Interviewer: An exposed phenylalanine, with a leucine and a proline nearby, marks this site on a DUF4265 domain-containing protein from Streptomyces. The target sequence is: MSNESPAHSGHVALQIGAAASGKPVYETLPARAIGPDTYELTGSPGLVEGCAAGDVLKVAADGTFQIEHRGPNLCVQTFGDPPFTATSLEALITAFAPLNGLVEAPADRHFIVITVPATAGVPTVERVMESWASAVPGRLEWNISNI

The starting 94-residue minibinder is: MEYIKYNYREVNNDEIRELMKDFLKDIVKEGITDKEEIRDLFIKKMEELLKGVDEKNRRKINELFISQLDYYVDAVLNDGVDPDDDFDFVFFER

Predicted complex (target, then binder):
Amino acid sequence: MSNESPAHSGHVALQIGAAASGKPVYETLPARAIGPDTYELTGSPGLVEGCAAGDVLKVAADGTFQIEHRGPNLCVQTFGDPPFTATSLEALITAFAPLNGLVEAPADRHFIVITVPATAGVPTVERVMESWASAVPGRLEWNISNI
Amino acid sequence: MEYIKYNYREVNNDEIRELMKDFLKDIVKEGITDKEEIRDLFIKKMEELLKGVDEKNRRKINELFISQLDYYVDAVLNDGVDPDDDFDFVFFER
């Protein structure tokens, strides 16, 4: 079982932060180039905050960015220790299906990324996350990362 | 070495790539084969490199690379793979 992302036509590198040397550390994300230094994200970040799939970004050479146009989605980022079980991941997929949410995770499930239409409403997303979180053992952190 | 590149997200930094190569060379040179010792040594090096990255993202990045470390250690120690190979750090599965 897996969540399958759509095929992507390109990528953009956004800065997560800087290494001890000062050199940027990037998260490379699915994106479509739509103009000079301008990209539409086609997938939501797992680490970068402040943006979600569908956003149009103006991106500097060091991977910092400005939002040119905010798209239609909220991004929920999670982190679990120990890693989330397959059961917890499946429960989250089930919870977000009626909201048209896309749930993605690395193979080890240490974190989960959710892209969900903003029309679902922040209070609804928060209630879903709070209900789900109450059943997750261990340490869990989550936030809506683009609000 | 085989890898599947069907996840559309990566963490990229040339220093992380060089750290992985140097670390793999060091464990071969030093003759270290205990997997928990290898993991602990790797974590220490990554934490130093990533000091400028906020704590939340350091934890996520460390777990990504730790989950791949066992694969690369096995490849180098047991399968004769060259420690100088380039590695991709893709973190979402299709």

How do they meet?

Designer: Every structure and outcome here is predicted rather than measured. The binder's third helix and tail cover that patch, target F111, L47 and P106, while a short binder strand pairs with target Y26 and T28. Mutations are always in the binder, and the partners they touch are in the target.

Interviewer: Take V11M, V53M, L64F and F92I. V11 grazes V25 and Y26, V53 touches G17 and V25, and L64 and F92 both cover P106 and F111. What happens?

Designer: The modelled interface deteriorates. M11 gains hydrophobic contacts and M53 reaches A18, but F64 loses P106 and I92 has no steady partner. Uncovering that patch may outweigh the gains.

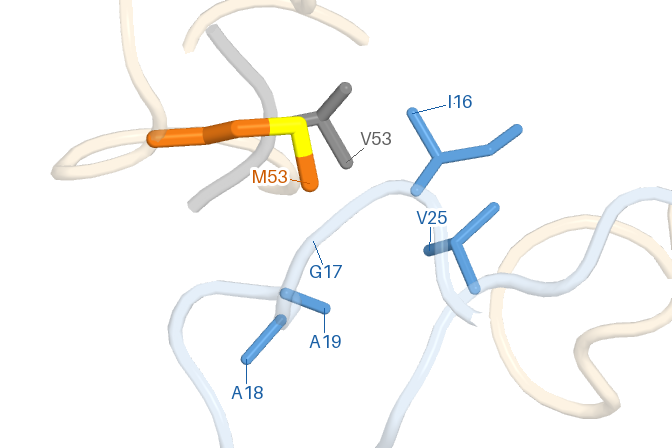
V53M near target G17, A18 and V25, with the old side chain gray, the new one orange and target residues blue. Here and below, any dashes link polar atoms that lie close in one sampled model; some don't hold up in repeat predictions, and the text doesn't count them.

Interviewer: What about M46Q, E63F and F87L? Only E63 holds the target, hydrogen-bonding to H110.

Designer: That variant is a far poorer predicted binder. F63 rests on H110 without the hydrogen bond. The other mutations might disturb the binder's own fold, but the effects can't be separated.

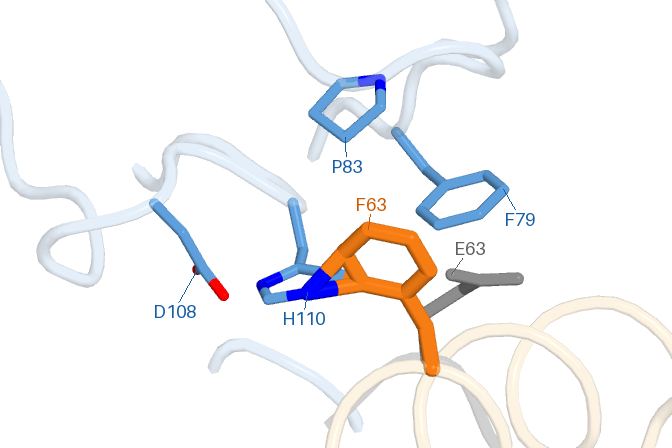
E63F beside target F79 and H110.

Interviewer: And N13L, L64M and R94N? N13 bonds to the P24 backbone, L64 covers P106 and F111, and R94 has no steady partner.

Designer: The modelled interaction gets weaker. L13 lies against A19 and V25 but its side chain cannot hydrogen-bond, and M64 keeps only F111. Either loss could matter.

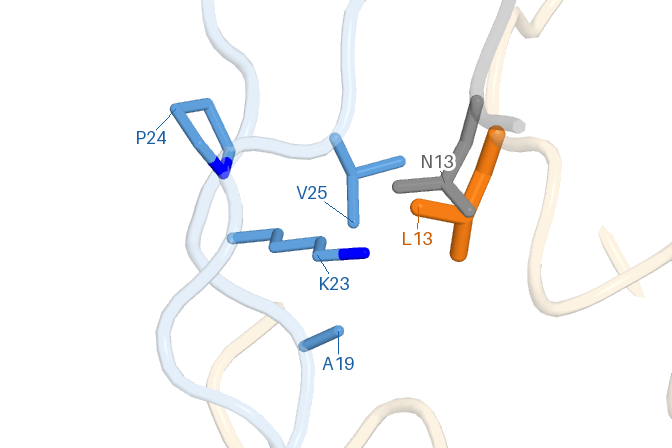
N13L among target A19, P24 and V25.

Interviewer: Consider L49I, G52N and E93Y. L49 pairs with A20 through the backbone, G52 skims A18, and E93 hardly reaches A105 and A107.

Designer: The modelled interface improves, and this becomes the current lead. Y93 settles against E104, A105, P106, F111 and V113 and hydrogen-bonds to the G46 backbone. I49 keeps its bond and N52 stays peripheral. Tyrosine plausibly suits a greasy patch with a polar rim, though no variant isolates it.

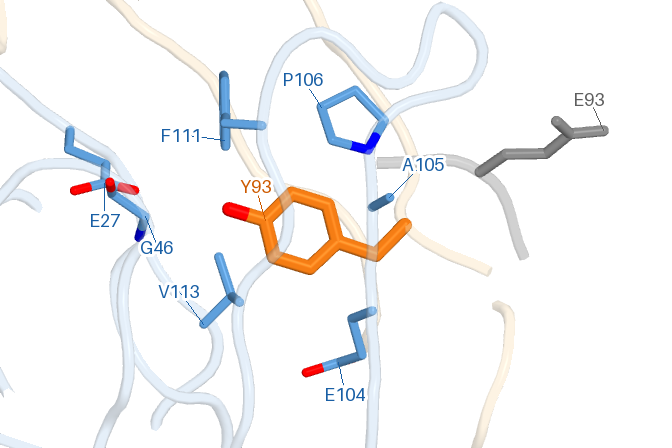
E93Y with target G46, P106, F111 and V113.

Interviewer: On that lead, what of N13W, K51L and S67N? N13 bonds to P24, K51 leans on A20, and S67 brushes D108.

Designer: The combination is computed to be strongly unfavorable. No reliable binding arrangement emerges, so contacts can't explain it. Tryptophan may be too bulky for the asparagine's place.

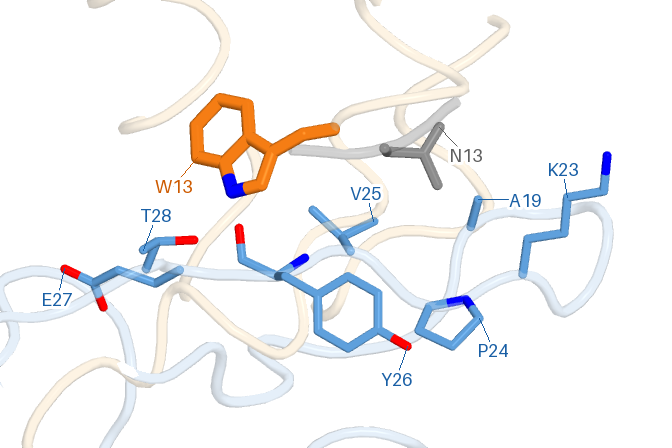
N13W laid onto the earlier design's pose, near target P24 and V25.

Interviewer: How about R9W, K60F and R94I? R9 bonds to the S44 backbone and forms a salt bridge with E104. K60 bonds to the G46 backbone while crossing L47, F79 and F111. R94 now pairs with the A105 backbone.

Designer: The modelled interaction gets much weaker. The binder shifts, W9 moves to E27, L47 and F111, F60 retains only L47 and F79, and I94 disengages. The lost polar links probably help position the binder.

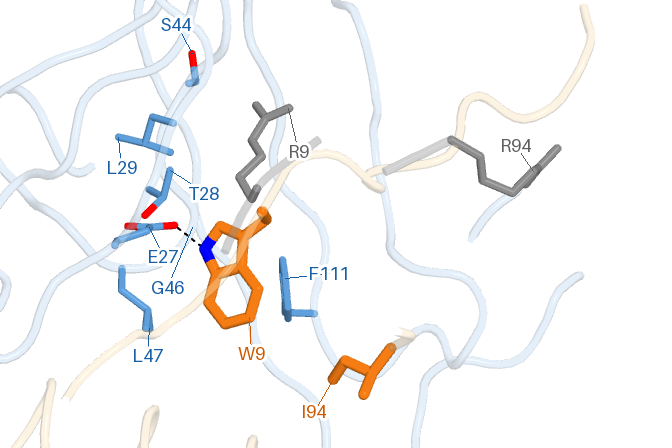
R9W and R94I, with target E27, S44, L47 and F111.

Interviewer: Then Y8N, E15R and Y93F? Y8 holds H11, E15 bonds to S21 beside K23, and Y93 links G46 to the F111 patch.

Designer: The modelled interface deteriorates sharply. N8 only grazes T28, R15 loses contact, and F93 keeps just P106. The tyrosine hydroxyl may anchor that ring, and target K23 may repel arginine.

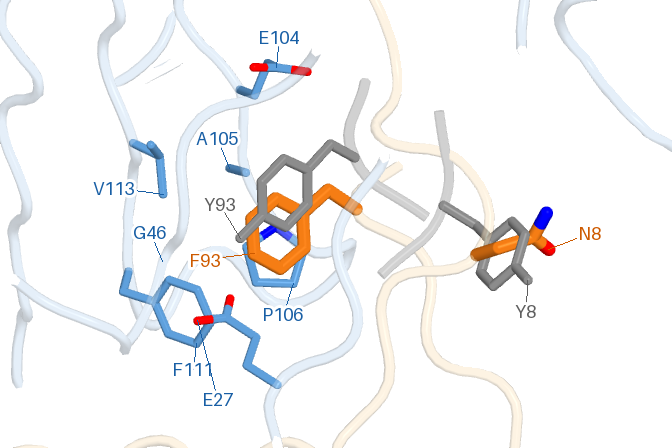
Y93F and Y8N, with target G46, P106 and F111.

Interviewer: What about R9T, L50I, L64Y and F91M? R9 holds S44 and E104, L64 covers P106 and F111, L50 skims V25, and F91 skims P106.

Designer: It is a poorer predicted binder. The pose moves, T9 meets H11 and T28, Y64 merely brushes L47, and I50 and M91 have no steady partners. Threonine is perhaps too short to reach S44, and tyrosine may fit leucine's space badly.

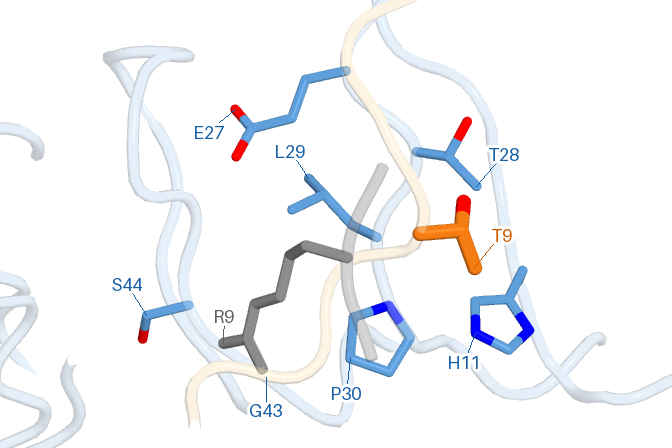
R9T near target H11, T28 and S44.

Interviewer: Take E15M, K56E and I61M. E15 bonds to S21, K56 pairs with E49 and bonds to N143, and I61 touches L47.

Designer: Together they are computed to be highly unfavorable, leaving no dependable pose to inspect. One possibility is repulsion between the new glutamate and target E49.

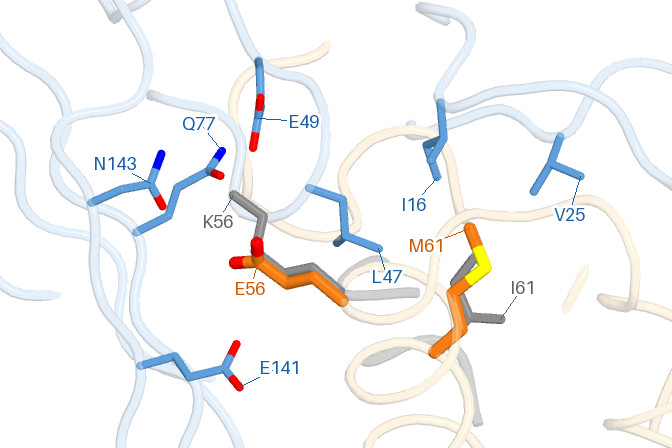
K56E and I61M laid onto the earlier design's pose, with target L47, E49 and N143.

Interviewer: And E15D, R59K and E63F? E15 meets S21 and K23, R59 lies on F79 and pairs with E141, and E63 bonds to H110.

Designer: The modelled interaction gets stronger, and all three join the current lead. D15 keeps S21 and adds a salt bridge to K23. K59 keeps F79 but loses E141 and sits near the similarly charged R139. F63 spans F79 and H110. The new charge pair and aromatic packing may both help. E63F also appears in an earlier, much poorer variant, so its companions matter.

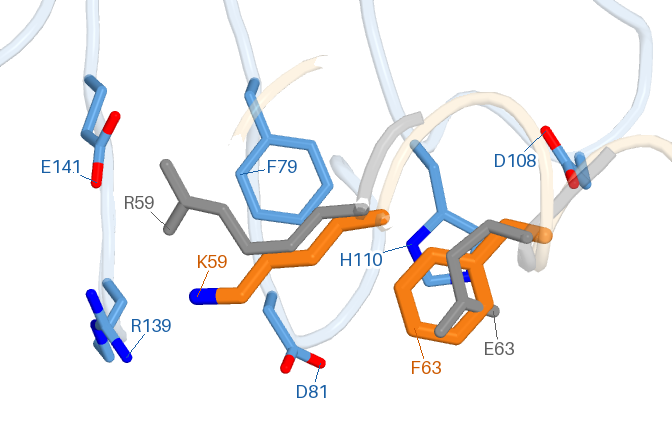
E63F and R59K around target F79, H110, R139 and E141.

Interviewer: What of R9F, K60V and F92L? R9 and K60 still bond to S44 and G46 respectively, while F92 now only skims A105 through A107.

Designer: This is a much poorer predicted binder. F9 turns toward L47 and F111, V60 keeps the hydrophobic contacts without the G46 bond, and L92 loses touch. Again, the lost bonds to the target's backbone are a plausible cause.

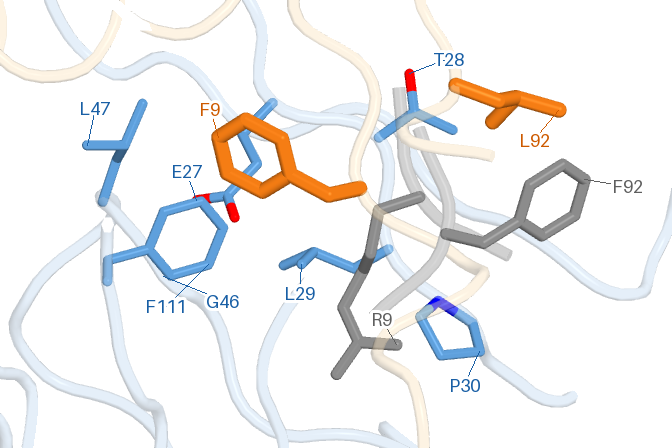
R9F and F92L, with target E27, G46, L47 and F111.

Interviewer: Consider V11I, N12V, V53I and S67E. N12 pairs with the Y26 backbone. The others touch lightly, V11 and V53 around V25, and S67 at D108.

Designer: The set is computed to be favorable and becomes the current lead. I11 meets E27, V12 keeps the pairing and rests against Y26, and I53 fits against G17, A18 and V25. E67 reaches A107, though near the negative D108. Beta-branched side chains suit strands, and closer packing may offset the salt bridges that binder R9 and K56 lose.

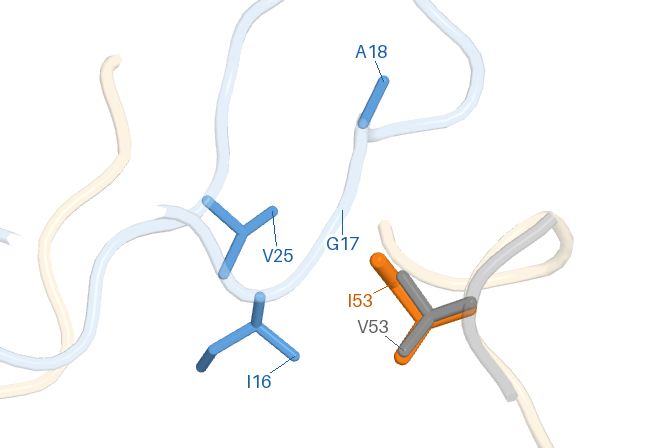
V53I beside target G17, A18 and V25.

Interviewer: How about Y6H, R9K, N52W and K60V? Y6 grazes H11 and P30, R9 holds P30 and S44, N52 skims A18 through A20, and K60 bonds to G46.

Designer: The modelled interface deteriorates. H6 stays marginal, K9 keeps S44 and restores the E104 salt bridge, and W52 leans on A20. V60 again lacks the G46 bond, making it a reasonable suspect.

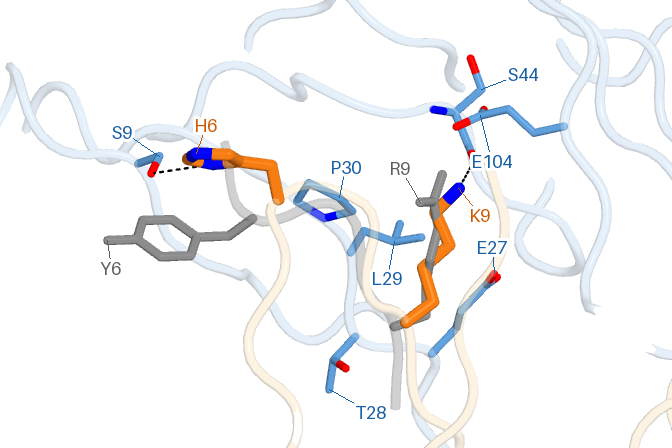
R9K and Y6H near target P30, S44 and E104.

Interviewer: Then K59W, K60F, E67M and R94I? Both lysines touch F79, K60 also bonds to G46, E67 meets A107, and R94 pairs with A105.

Designer: The modelled interaction gets far weaker, with no trustworthy pose from which to read contacts. Adjacent large rings might crowd target F79.

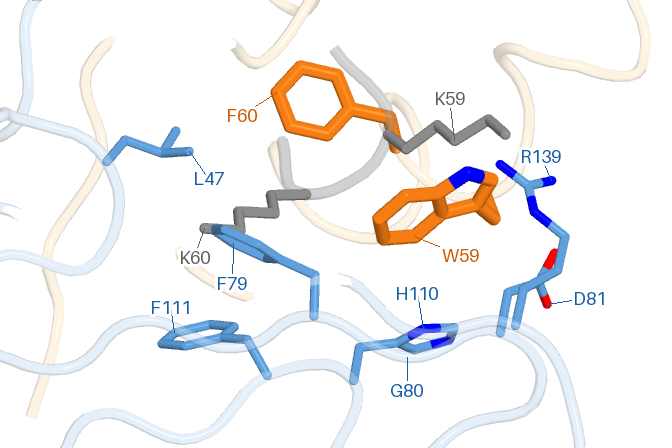
K60F and K59W with target L47, F79 and F111.

Interviewer: And D14E, M46Q and I66V? D14 touches K23, while the others have no steady partner.

Designer: They are computed to be unfavorable. E14 still touches K23, and Q46 and V66 remain off the interface, so their contacts don't explain it. Elsewhere, binder Y6 moves onto A105 and P106 as binder Y93 loses them, suggesting an indirect effect.

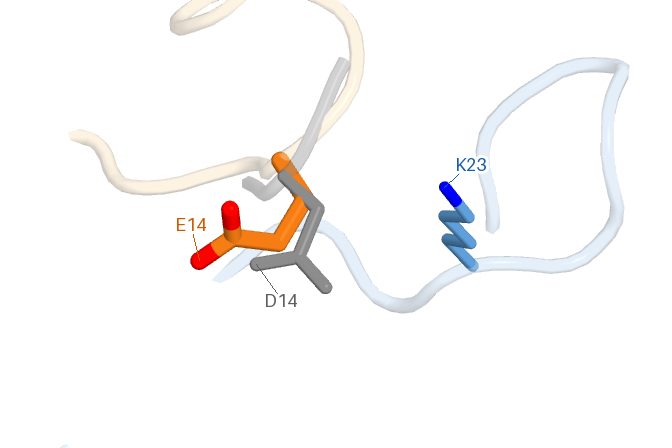
D14E beside target K23.

Interviewer: Which design comes out best overall?

Designer: The one carrying V11I, N12V, E15D, L49I, G52N, V53I, R59K, E63F, S67E and E93Y. It is a far better predicted binder than the start, with a confidently modelled interface. Its sequence is: MEYIKYNYREIVNDDIRELMKDFLKDIVKEGITDKEEIRDLFIKKMEEILKNIDEKNRKKINFLFIEQLDYYVDAVLNDGVDPDDDFDFVFFYR

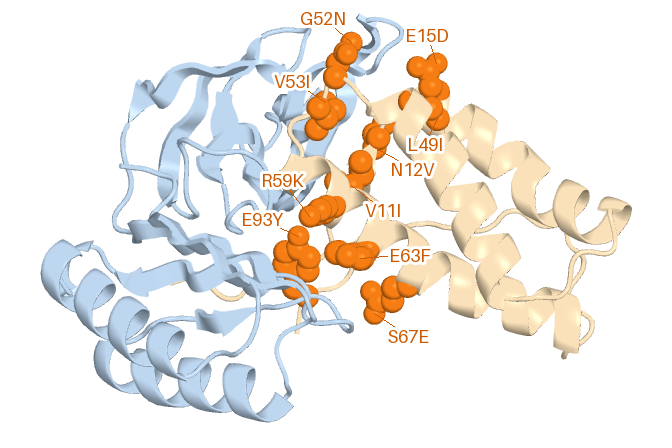
The whole final complex, with the target pale blue, the binder pale orange and side chains that differ from the start as orange spheres.

Interviewer: So what does this target want from a binder?

Designer: The mutations come in groups, so individual preferences are inferences. The predictions favor covering target L47, F79, P106 and F111 while hydrogen-bonding to the nearby backbone. On the binder, that means tyrosine at 93 and lysine at 60, which combine packing surface with a polar tip, leucine at 64 and, in the lead's context, phenylalanine at 63. Position 9 appears to need a long hydrogen-bond donor reaching target S44.

Along the target's strand edge and adjoining loop, they favor branched hydrophobic residues at binder 11, 12 and 53, asparagine at 13, and an acidic residue at 15 facing target S21 and K23. They disfavor hydrophobic replacements at binder 9, 13 or 60, aromatic rings at 64, and charge reversals at 15 or 56. Even positions off the interface deserve care, since both variants carrying M46Q are poorer predicted binders.